# Minibinder substitutions against a hemerythrin-like protein

The starting design is a 63-residue minibinder whose second and third helices lie against a helical face of a hemerythrin-like domain-containing protein from Bacteroidota.

Target: MENQTYNIATLHKEIVEWKELVLLVRDEIAIFEHQLGELLSSPQEMDVMQFAQHFESQFIRHKEVSDELFHDLKIADHNLKVILERNPEMESVEGLDHEELRDRVQTYEKLFNELKGNYRHFLAAALS

Starting design: MSDEEMKDAIRRLLRGIDDPEARRRYEALLIDEMRFMRGQGYSDEQILSILAEFVERFRARLQ

Co-folded model of the target and the binder:
Amino acid sequence: MENQTYNIATLHKEIVEWKELVLLVRDEIAIFEHQLGELLSSPQEMDVMQFAQHFESQFIRHKEVSDELFHDLKIADHNLKVILERNPEMESVEGLDHEELRDRVQTYEKLFNELKGNYRHFLAAALS
Amino acid sequence: MSDEEMKDAIRRLLRGIDDPEARRRYEALLIDEMRFMRGQGYSDEQILSILAEFVERFRARLQ
Repeated sequence: MENQTYNIATLHKEIVEWKELVLLVRDEIAIFEHQLGELLSSPQEMDVMQFAQHFESQFIRHKEVSDELFHDLKIADHNLKVILERNPEMESVEGLDHEELRDRVQTYEKLFNELKGNYRHFLAAALS
Repeated sequence: MSDEEMKDAIRRLLRGIDDPEARRRYEALLIDEMRFMRGQGYSDEQILSILAEFVERFRARLQ
């Protein structure tokens, strides 16, 4: 696969947007964890308890992935700032690592939306 | 409360967030969550209490 060169301002804008996306996902997971805690504050059937524990584990895992991705996005943002400081007239850089980050963010968002849909279906059934 | 009154309450919770783009994104998130929770039988009071708690967390991270 060939590297492509990218406008640095565009790369920075995307990284900022991706960092904000990860923060929004993390906040939404916190809302889901609160809802799940309220469900479990009263006795539940065994199958509801087992699904609830499954989703709790999934939320923990997604938060770990969120934190790892956010860390890598912070590093990428910092690296672009260093490049601009050292080469203020530079407008373009090779973006292979950026394409890999874009793929990770797209996959991250897709998997979260699938988890959200599954969780909401479960919660609706458990509260009915 | 009406749907519009709930949306207005959500917007008021978000007034402490200075970045207009961030406010729009969090507003969309909270409205979506509000509609889902109403469909599940949460009271409007419960919904706003939950959302207010999480707005404080949003604000802290944006600082």

On binder helix 2, Tyr26 and Leu29 cover target Leu24, while Asp32, Glu33 and Phe36 gather around target Arg120. On helix 3, Ile50 and Phe54 meet target His34, and Arg61 pairs with target Asp27. Nothing here is measured in the lab: both structures and effects are computed predictions.

## Contacts along helices 2 and 3

Trial 1 applies Arg25Ile and Glu53Tyr to the starting design, the initial baseline, and is predicted to be deleterious. Arg25 lies against target Glu20 and Leu24, forming a salt bridge to the former that isoleucine cannot make; Glu53 only grazes target His34. The variant has no reliable placement, so this explanation is an inference.

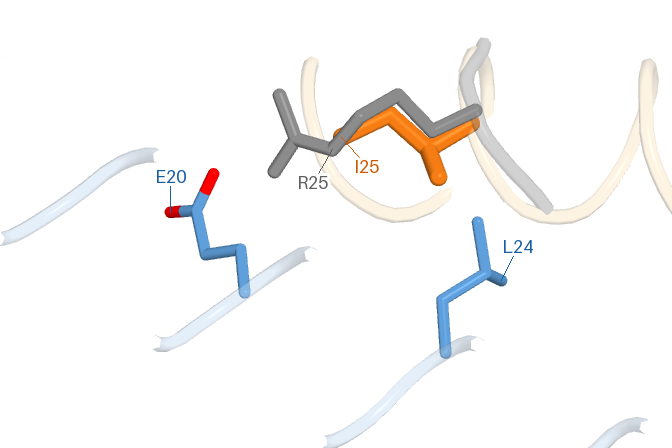
Arg25Ile beside target Glu20 and Leu24, with the old side chain gray, the new one orange and target residues blue. Here and below, any dashes link polar atoms that lie close in one sampled model; the discussion ignores those that don't recur across predictions.

Trial 2, Asp32Lys with Phe54Gln, is also predicted to be deleterious. Asp32 forms salt bridges with target Lys116 and Arg120, which would probably repel lysine. Glutamine offers less nonpolar surface where Phe54 covers target Ala30, Ile31 and His34. The new arrangement is uncertain.

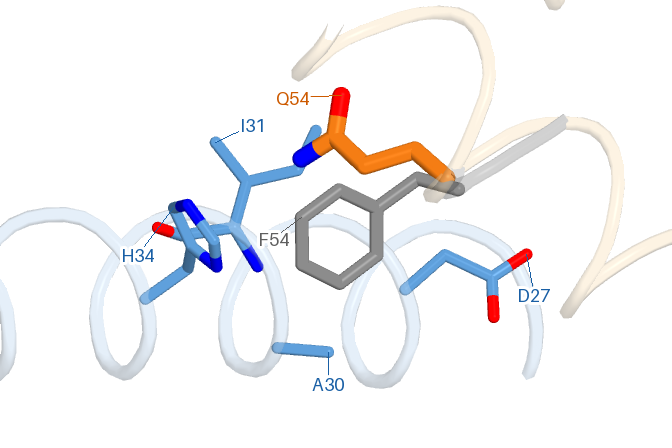
Phe54Gln overlaid on the baseline pose, with target Asp27, Ala30, Ile31 and His34.

In trial 3, Phe36Leu and Ile50Val are predicted to be deleterious. Both side chains shrink, possibly loosening the fit of position 36 against target Arg120 and Leu123, and of position 50 against target His34. No dependable pose is available to check this.

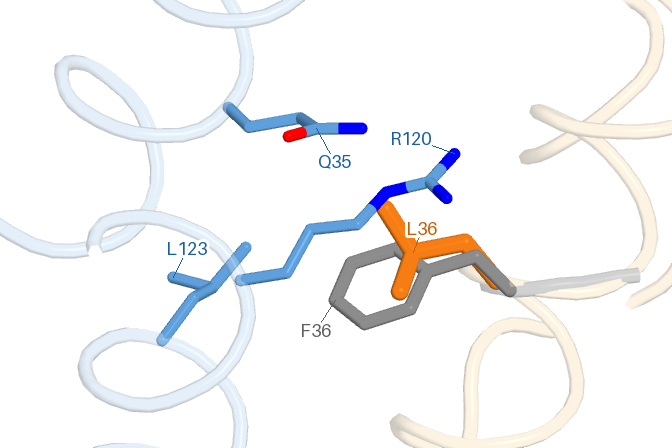
Phe36Leu overlaid on the baseline pose, with target Gln35, Arg120 and Leu123.

Trial 4 combines Tyr42Phe with Phe54Ile and is predicted to be strongly beneficial. Without its hydroxyl, the ring at loop position 42 settles onto target Gln35, Glu38 and Leu127, which it previously only brushed. Ile54 keeps target Ala30 and Ile31 as neighbors and trades His34 for Asp27. Binder Met37 now touches target Gln35, and binder Gln46 hydrogen-bonds to target Glu38, although Phe58 eases off target Asp27. Trimming these side chains may let the binder seat more closely, but neither substitution can be credited alone. Both enter the baseline.

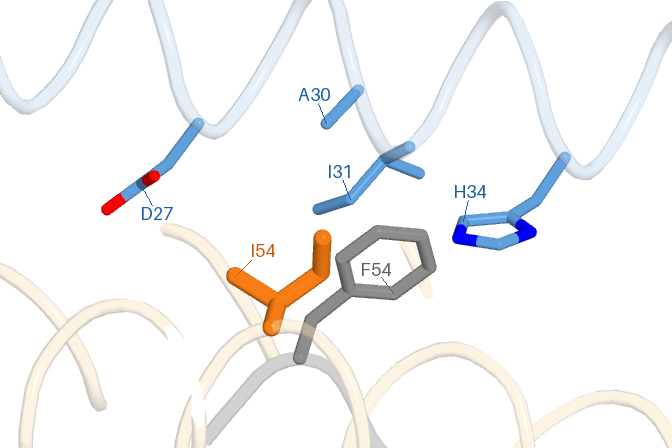
Phe54Ile among target Asp27, Ala30, Ile31 and His34.

## The nonpolar patches

For trial 5, Leu29Pro with Phe36Glu, the prediction is strongly deleterious. Leu29 rests on target Leu24 and Glu28, and proline there probably distorts helix 2. Glutamate might pair with target Arg120, but it lacks the ring that covers that residue and Leu123. The binder's position is unresolved.

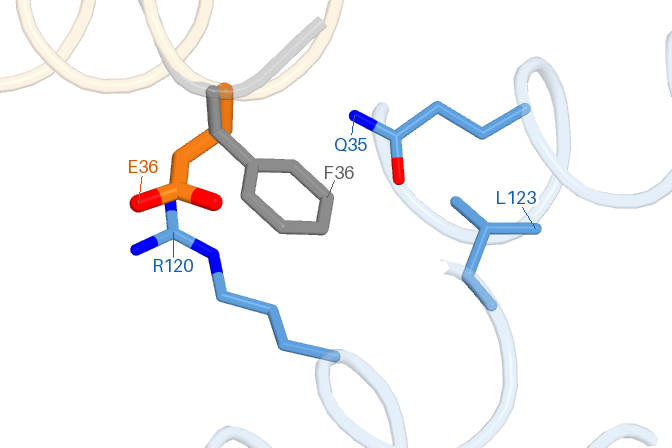
Phe36Glu overlaid on the baseline pose, with target Gln35, Arg120 and Leu123.

Trial 6 introduces Leu30Asp and Ile50Gln, which are predicted to be strongly deleterious. Leu30 hardly reaches target Ile31, so a charge there may instead disturb the binder's own packing. Glutamine brings a polar group where Ile50 meets target Ile31 and His34. No convincing complex emerges.

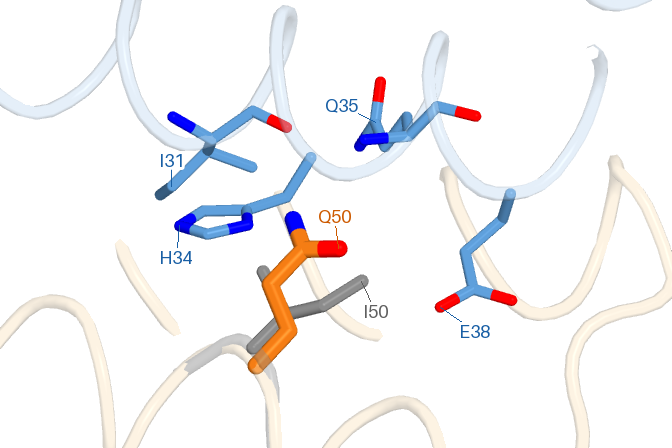
Ile50Gln overlaid on the baseline pose, with target Ile31, His34, Gln35 and Glu38.

Phe36Tyr and Arg61Pro, in trial 7, are predicted to be strongly deleterious. Proline removes a salt bridge to target Asp27 and may fray helix 3, while tyrosine adds a hydroxyl near target Arg120 and Leu123. The pose is uncertain, and either change could be responsible.

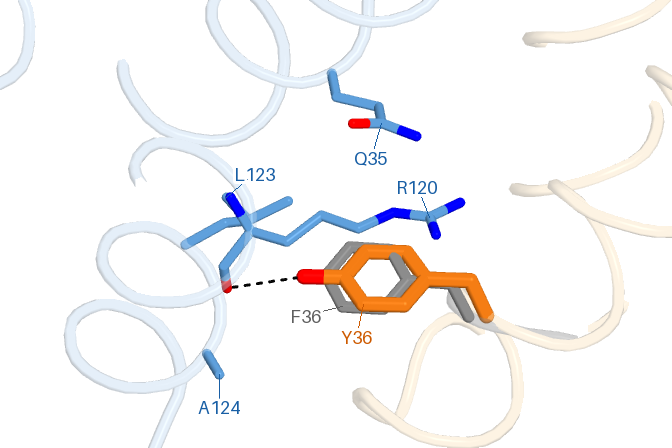
Phe36Tyr near target Gln35, Arg120, Leu123 and Ala124.

## The charged contacts

Trial 8 makes Asp32Ser, Glu33Lys and Phe58Tyr, with a strongly deleterious predicted effect. Asp32 and Glu33 both pair with target Arg120, and Glu33 also touches target Ile31 and hydrogen-bonds to Gln35. Removing these acids might ease repulsion from nearby target Glu28, but their attractive contacts plausibly matter more. Phe58 only skims target Asp27. The variant cannot be placed reliably.

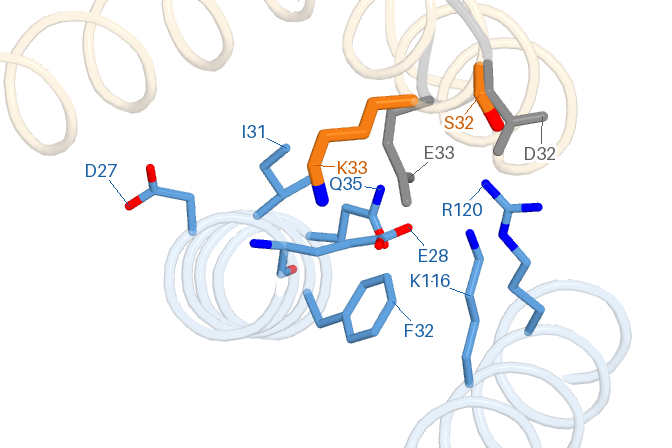
Glu33Lys and Asp32Ser overlaid on the baseline pose, with target residues including Glu28, Gln35, Lys116 and Arg120.

Trial 9, Ile50Asn with Arg61Glu, is predicted to be strongly deleterious. The binder adopts a different pose. Position 50 leaves target Ile31 and His34 without finding a steady partner, and Glu61 lies against target Leu24 instead of pairing with Asp27. Lost packing and charge repulsion could each drive the shift.

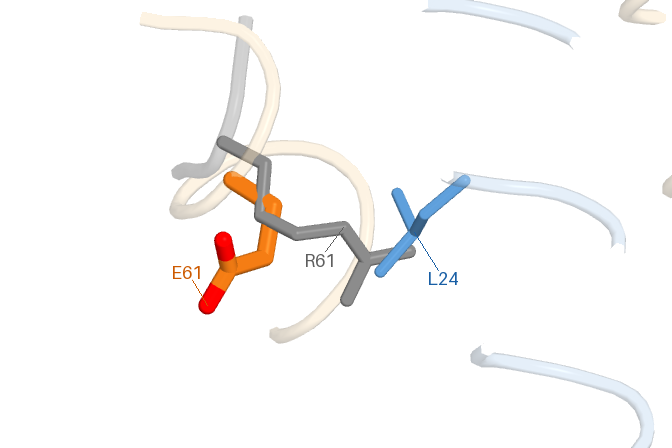
Arg61Glu near target Leu24, with the old binder overlaid on the new pose.

In trial 10, Tyr26Phe and Glu33Lys are predicted to be strongly deleterious. Phenylalanine lacks the hydroxyl for Tyr26's hydrogen bond to target Asp27, and lysine again puts positive charge near target Arg120. No clear pose results, and Glu33Lys is not tested alone.

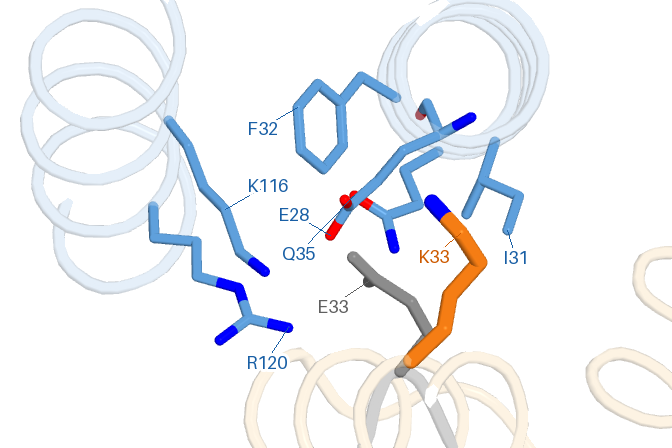
Glu33Lys overlaid on the baseline pose, with target residues including Glu28, Ile31, Gln35 and Arg120.

Trial 11 brings together Arg25Phe, Asp32Thr and Glu53Asp and is predicted to be strongly deleterious. The first two remove the charges that pair with target Glu20, Lys116 and Arg120. The shorter Asp53 may also miss the hydrogen bond Glu53 makes to target His34, though the variant's geometry is uncertain.

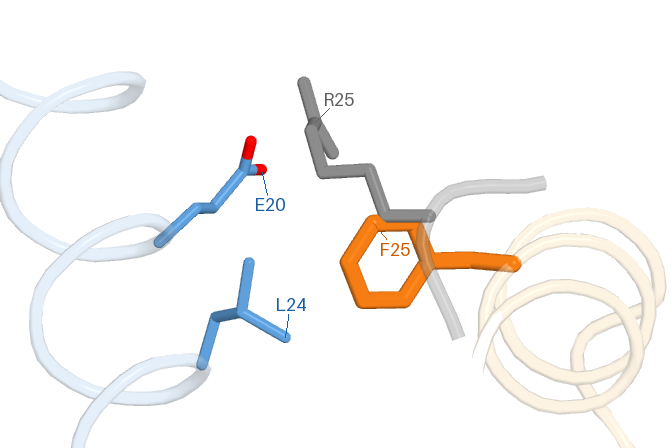
Arg25Phe beside target Glu20 and Leu24.

The substitutions of trial 12, Leu51Tyr and Arg57Tyr, are predicted to be strongly deleterious. Tyrosine cannot replace Arg57's salt bridge to target Asp27. Leu51 has only marginal contact with target Ile31, so a larger ring might crowd the binder's core. Docking is again unresolved.

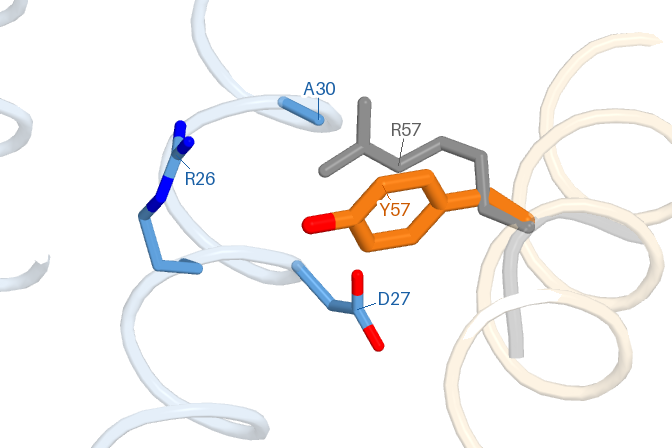
Arg57Tyr overlaid on the baseline pose, with target Arg26, Asp27 and Ala30.

## The target helix from Glu17 to Glu38

Trial 13 makes Arg38Lys, Ile50Leu and Phe58Lys, which are predicted to be beneficial. Position 38 has no consistent target contact before or after, and Leu50 retains the packing against target Ile31 and His34. Lys58 replaces a little-used ring and forms a salt bridge to target Glu20, which loses its pairing with binder Arg25 and its unfavorable proximity to binder Asp19. Binder Gln46 also loses its hydrogen bond to target Glu38. The new charge arrangement is a plausible cause, though not an isolated one. All three substitutions carry forward.

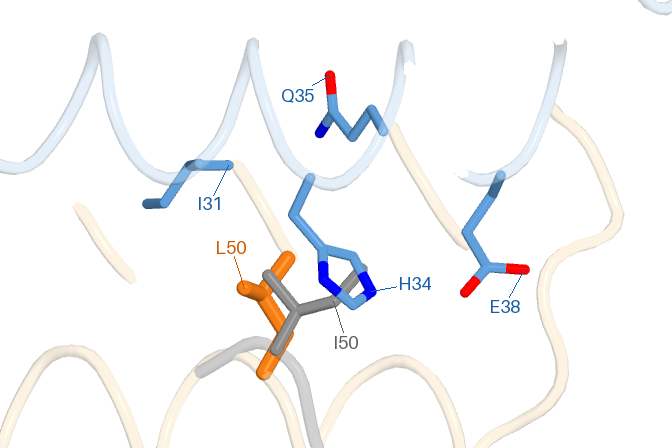
Ile50Leu among target Ile31, His34, Gln35 and Glu38.

For Ala22Ile and Leu29Met, in trial 14, the predicted effect is beneficial. Ile22 reaches target Glu20, where alanine has no lasting contact. The longer, flexible Met29 keeps target Leu24 and Glu28 and adds Ile31. Elsewhere, binder Glu33 gains packing against target Glu28, binder Arg57 moves away from the like-charged target Arg26, and binder Arg61 loses contact with target Leu23. Fuller packing along helix 2 may explain the gain, and both substitutions join the baseline.

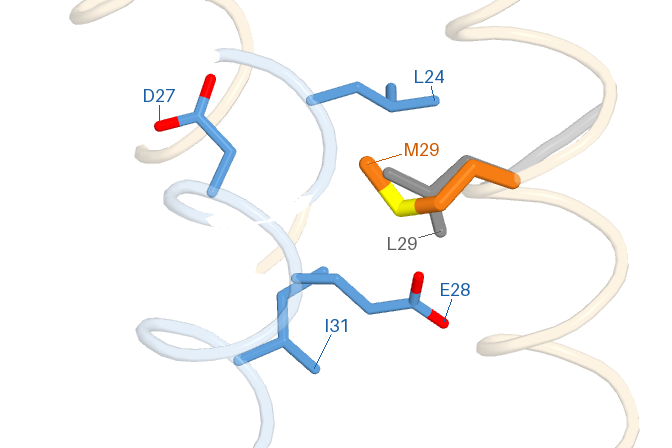
Leu29Met among target Leu24, Asp27, Glu28 and Ile31.

Trial 15, with Arg25Lys, Gln40Thr and Phe42Tyr, is predicted to be neutral. Lys25 gives up arginine's hydrogen bond to the backbone of target Glu17 and just brushes Leu24. Thr40 keeps target Ala124 but loses Leu127, while Tyr42 keeps target Leu127 but loses Gln35 and Glu38. The contacts do not explain why these losses are tolerated. The baseline stays unchanged.

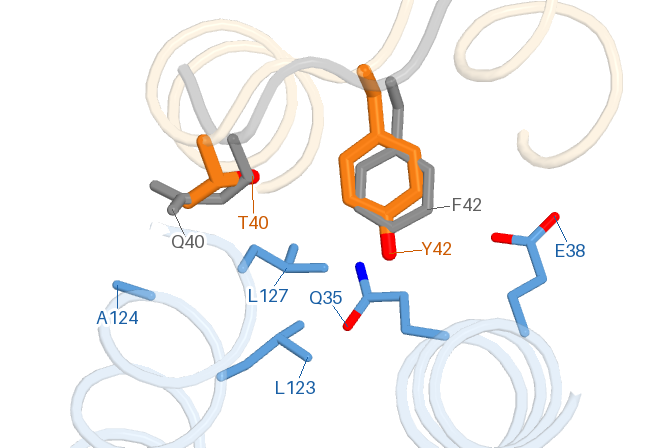
Phe42Tyr and Gln40Thr near target Gln35, Glu38, Leu123, Ala124 and Leu127.

Trial 16 pairs Leu50Phe with Lys58Arg and is predicted to be strongly deleterious. In an altered pose, Phe50 has no steady target contact, and Arg58 leaves target Glu20 to pair with Asp27 and lie on Leu24. The ring may be too bulky beside target Ile31 and His34, or arginine may favor another alignment.

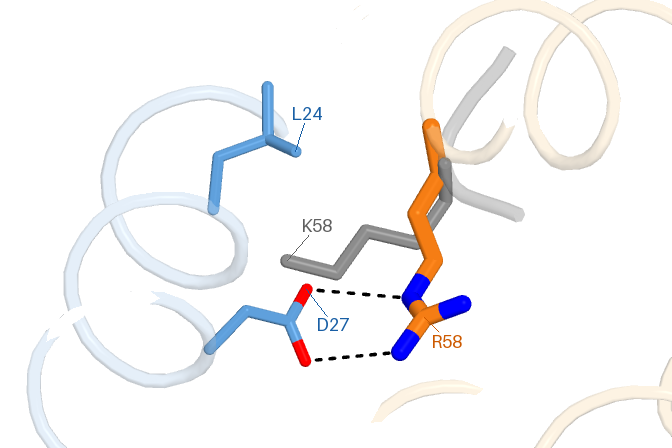
Lys58Arg near target Leu24 and Asp27, with the old binder overlaid on the new pose.

## The whole interface

The best design comes from trial 14 and is predicted to be a large improvement on the start. It carries Ala22Ile, Leu29Met, Arg38Lys, Tyr42Phe, Ile50Leu, Phe54Ile and Phe58Lys, and its interface is confidently modelled.

Final design: MSDEEMKDAIRRLLRGIDDPEIRRRYEAMLIDEMRFMKGQGFSDEQILSLLAEIVERKRARLQ

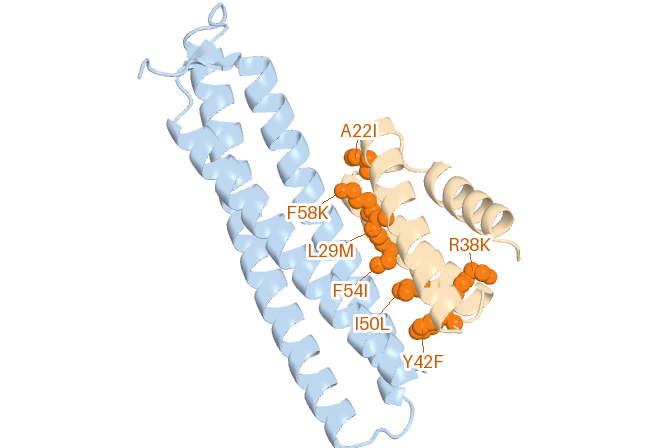
The final complex, with the target pale blue, the binder pale orange and side chains that differ from the start as orange spheres.

The predictions favor nonpolar coverage of target Leu24, Ile31 and His34, supplied by binder Tyr26, a flexible Met29 and medium-sized aliphatic residues at 50 and 54. Binder Ile22 extends the packing at one end, and Phe36 and Phe42 reach target Leu123 and Leu127 at the other. They also favor complementary charges: acids at binder 32 and 33 facing the target's Lys116 and Arg120 patch, and bases at 58 and 61 facing target Glu20 and Asp27.

Because every trial combines substitutions, rules for single positions remain inferences. Modest changes at binder 25, 40 and 42 appear tolerable together. The predictions disfavor combinations that put proline in a helix, reverse or remove paired charges, replace Phe36, make position 50 or 54 polar, or put a bulky ring at 50.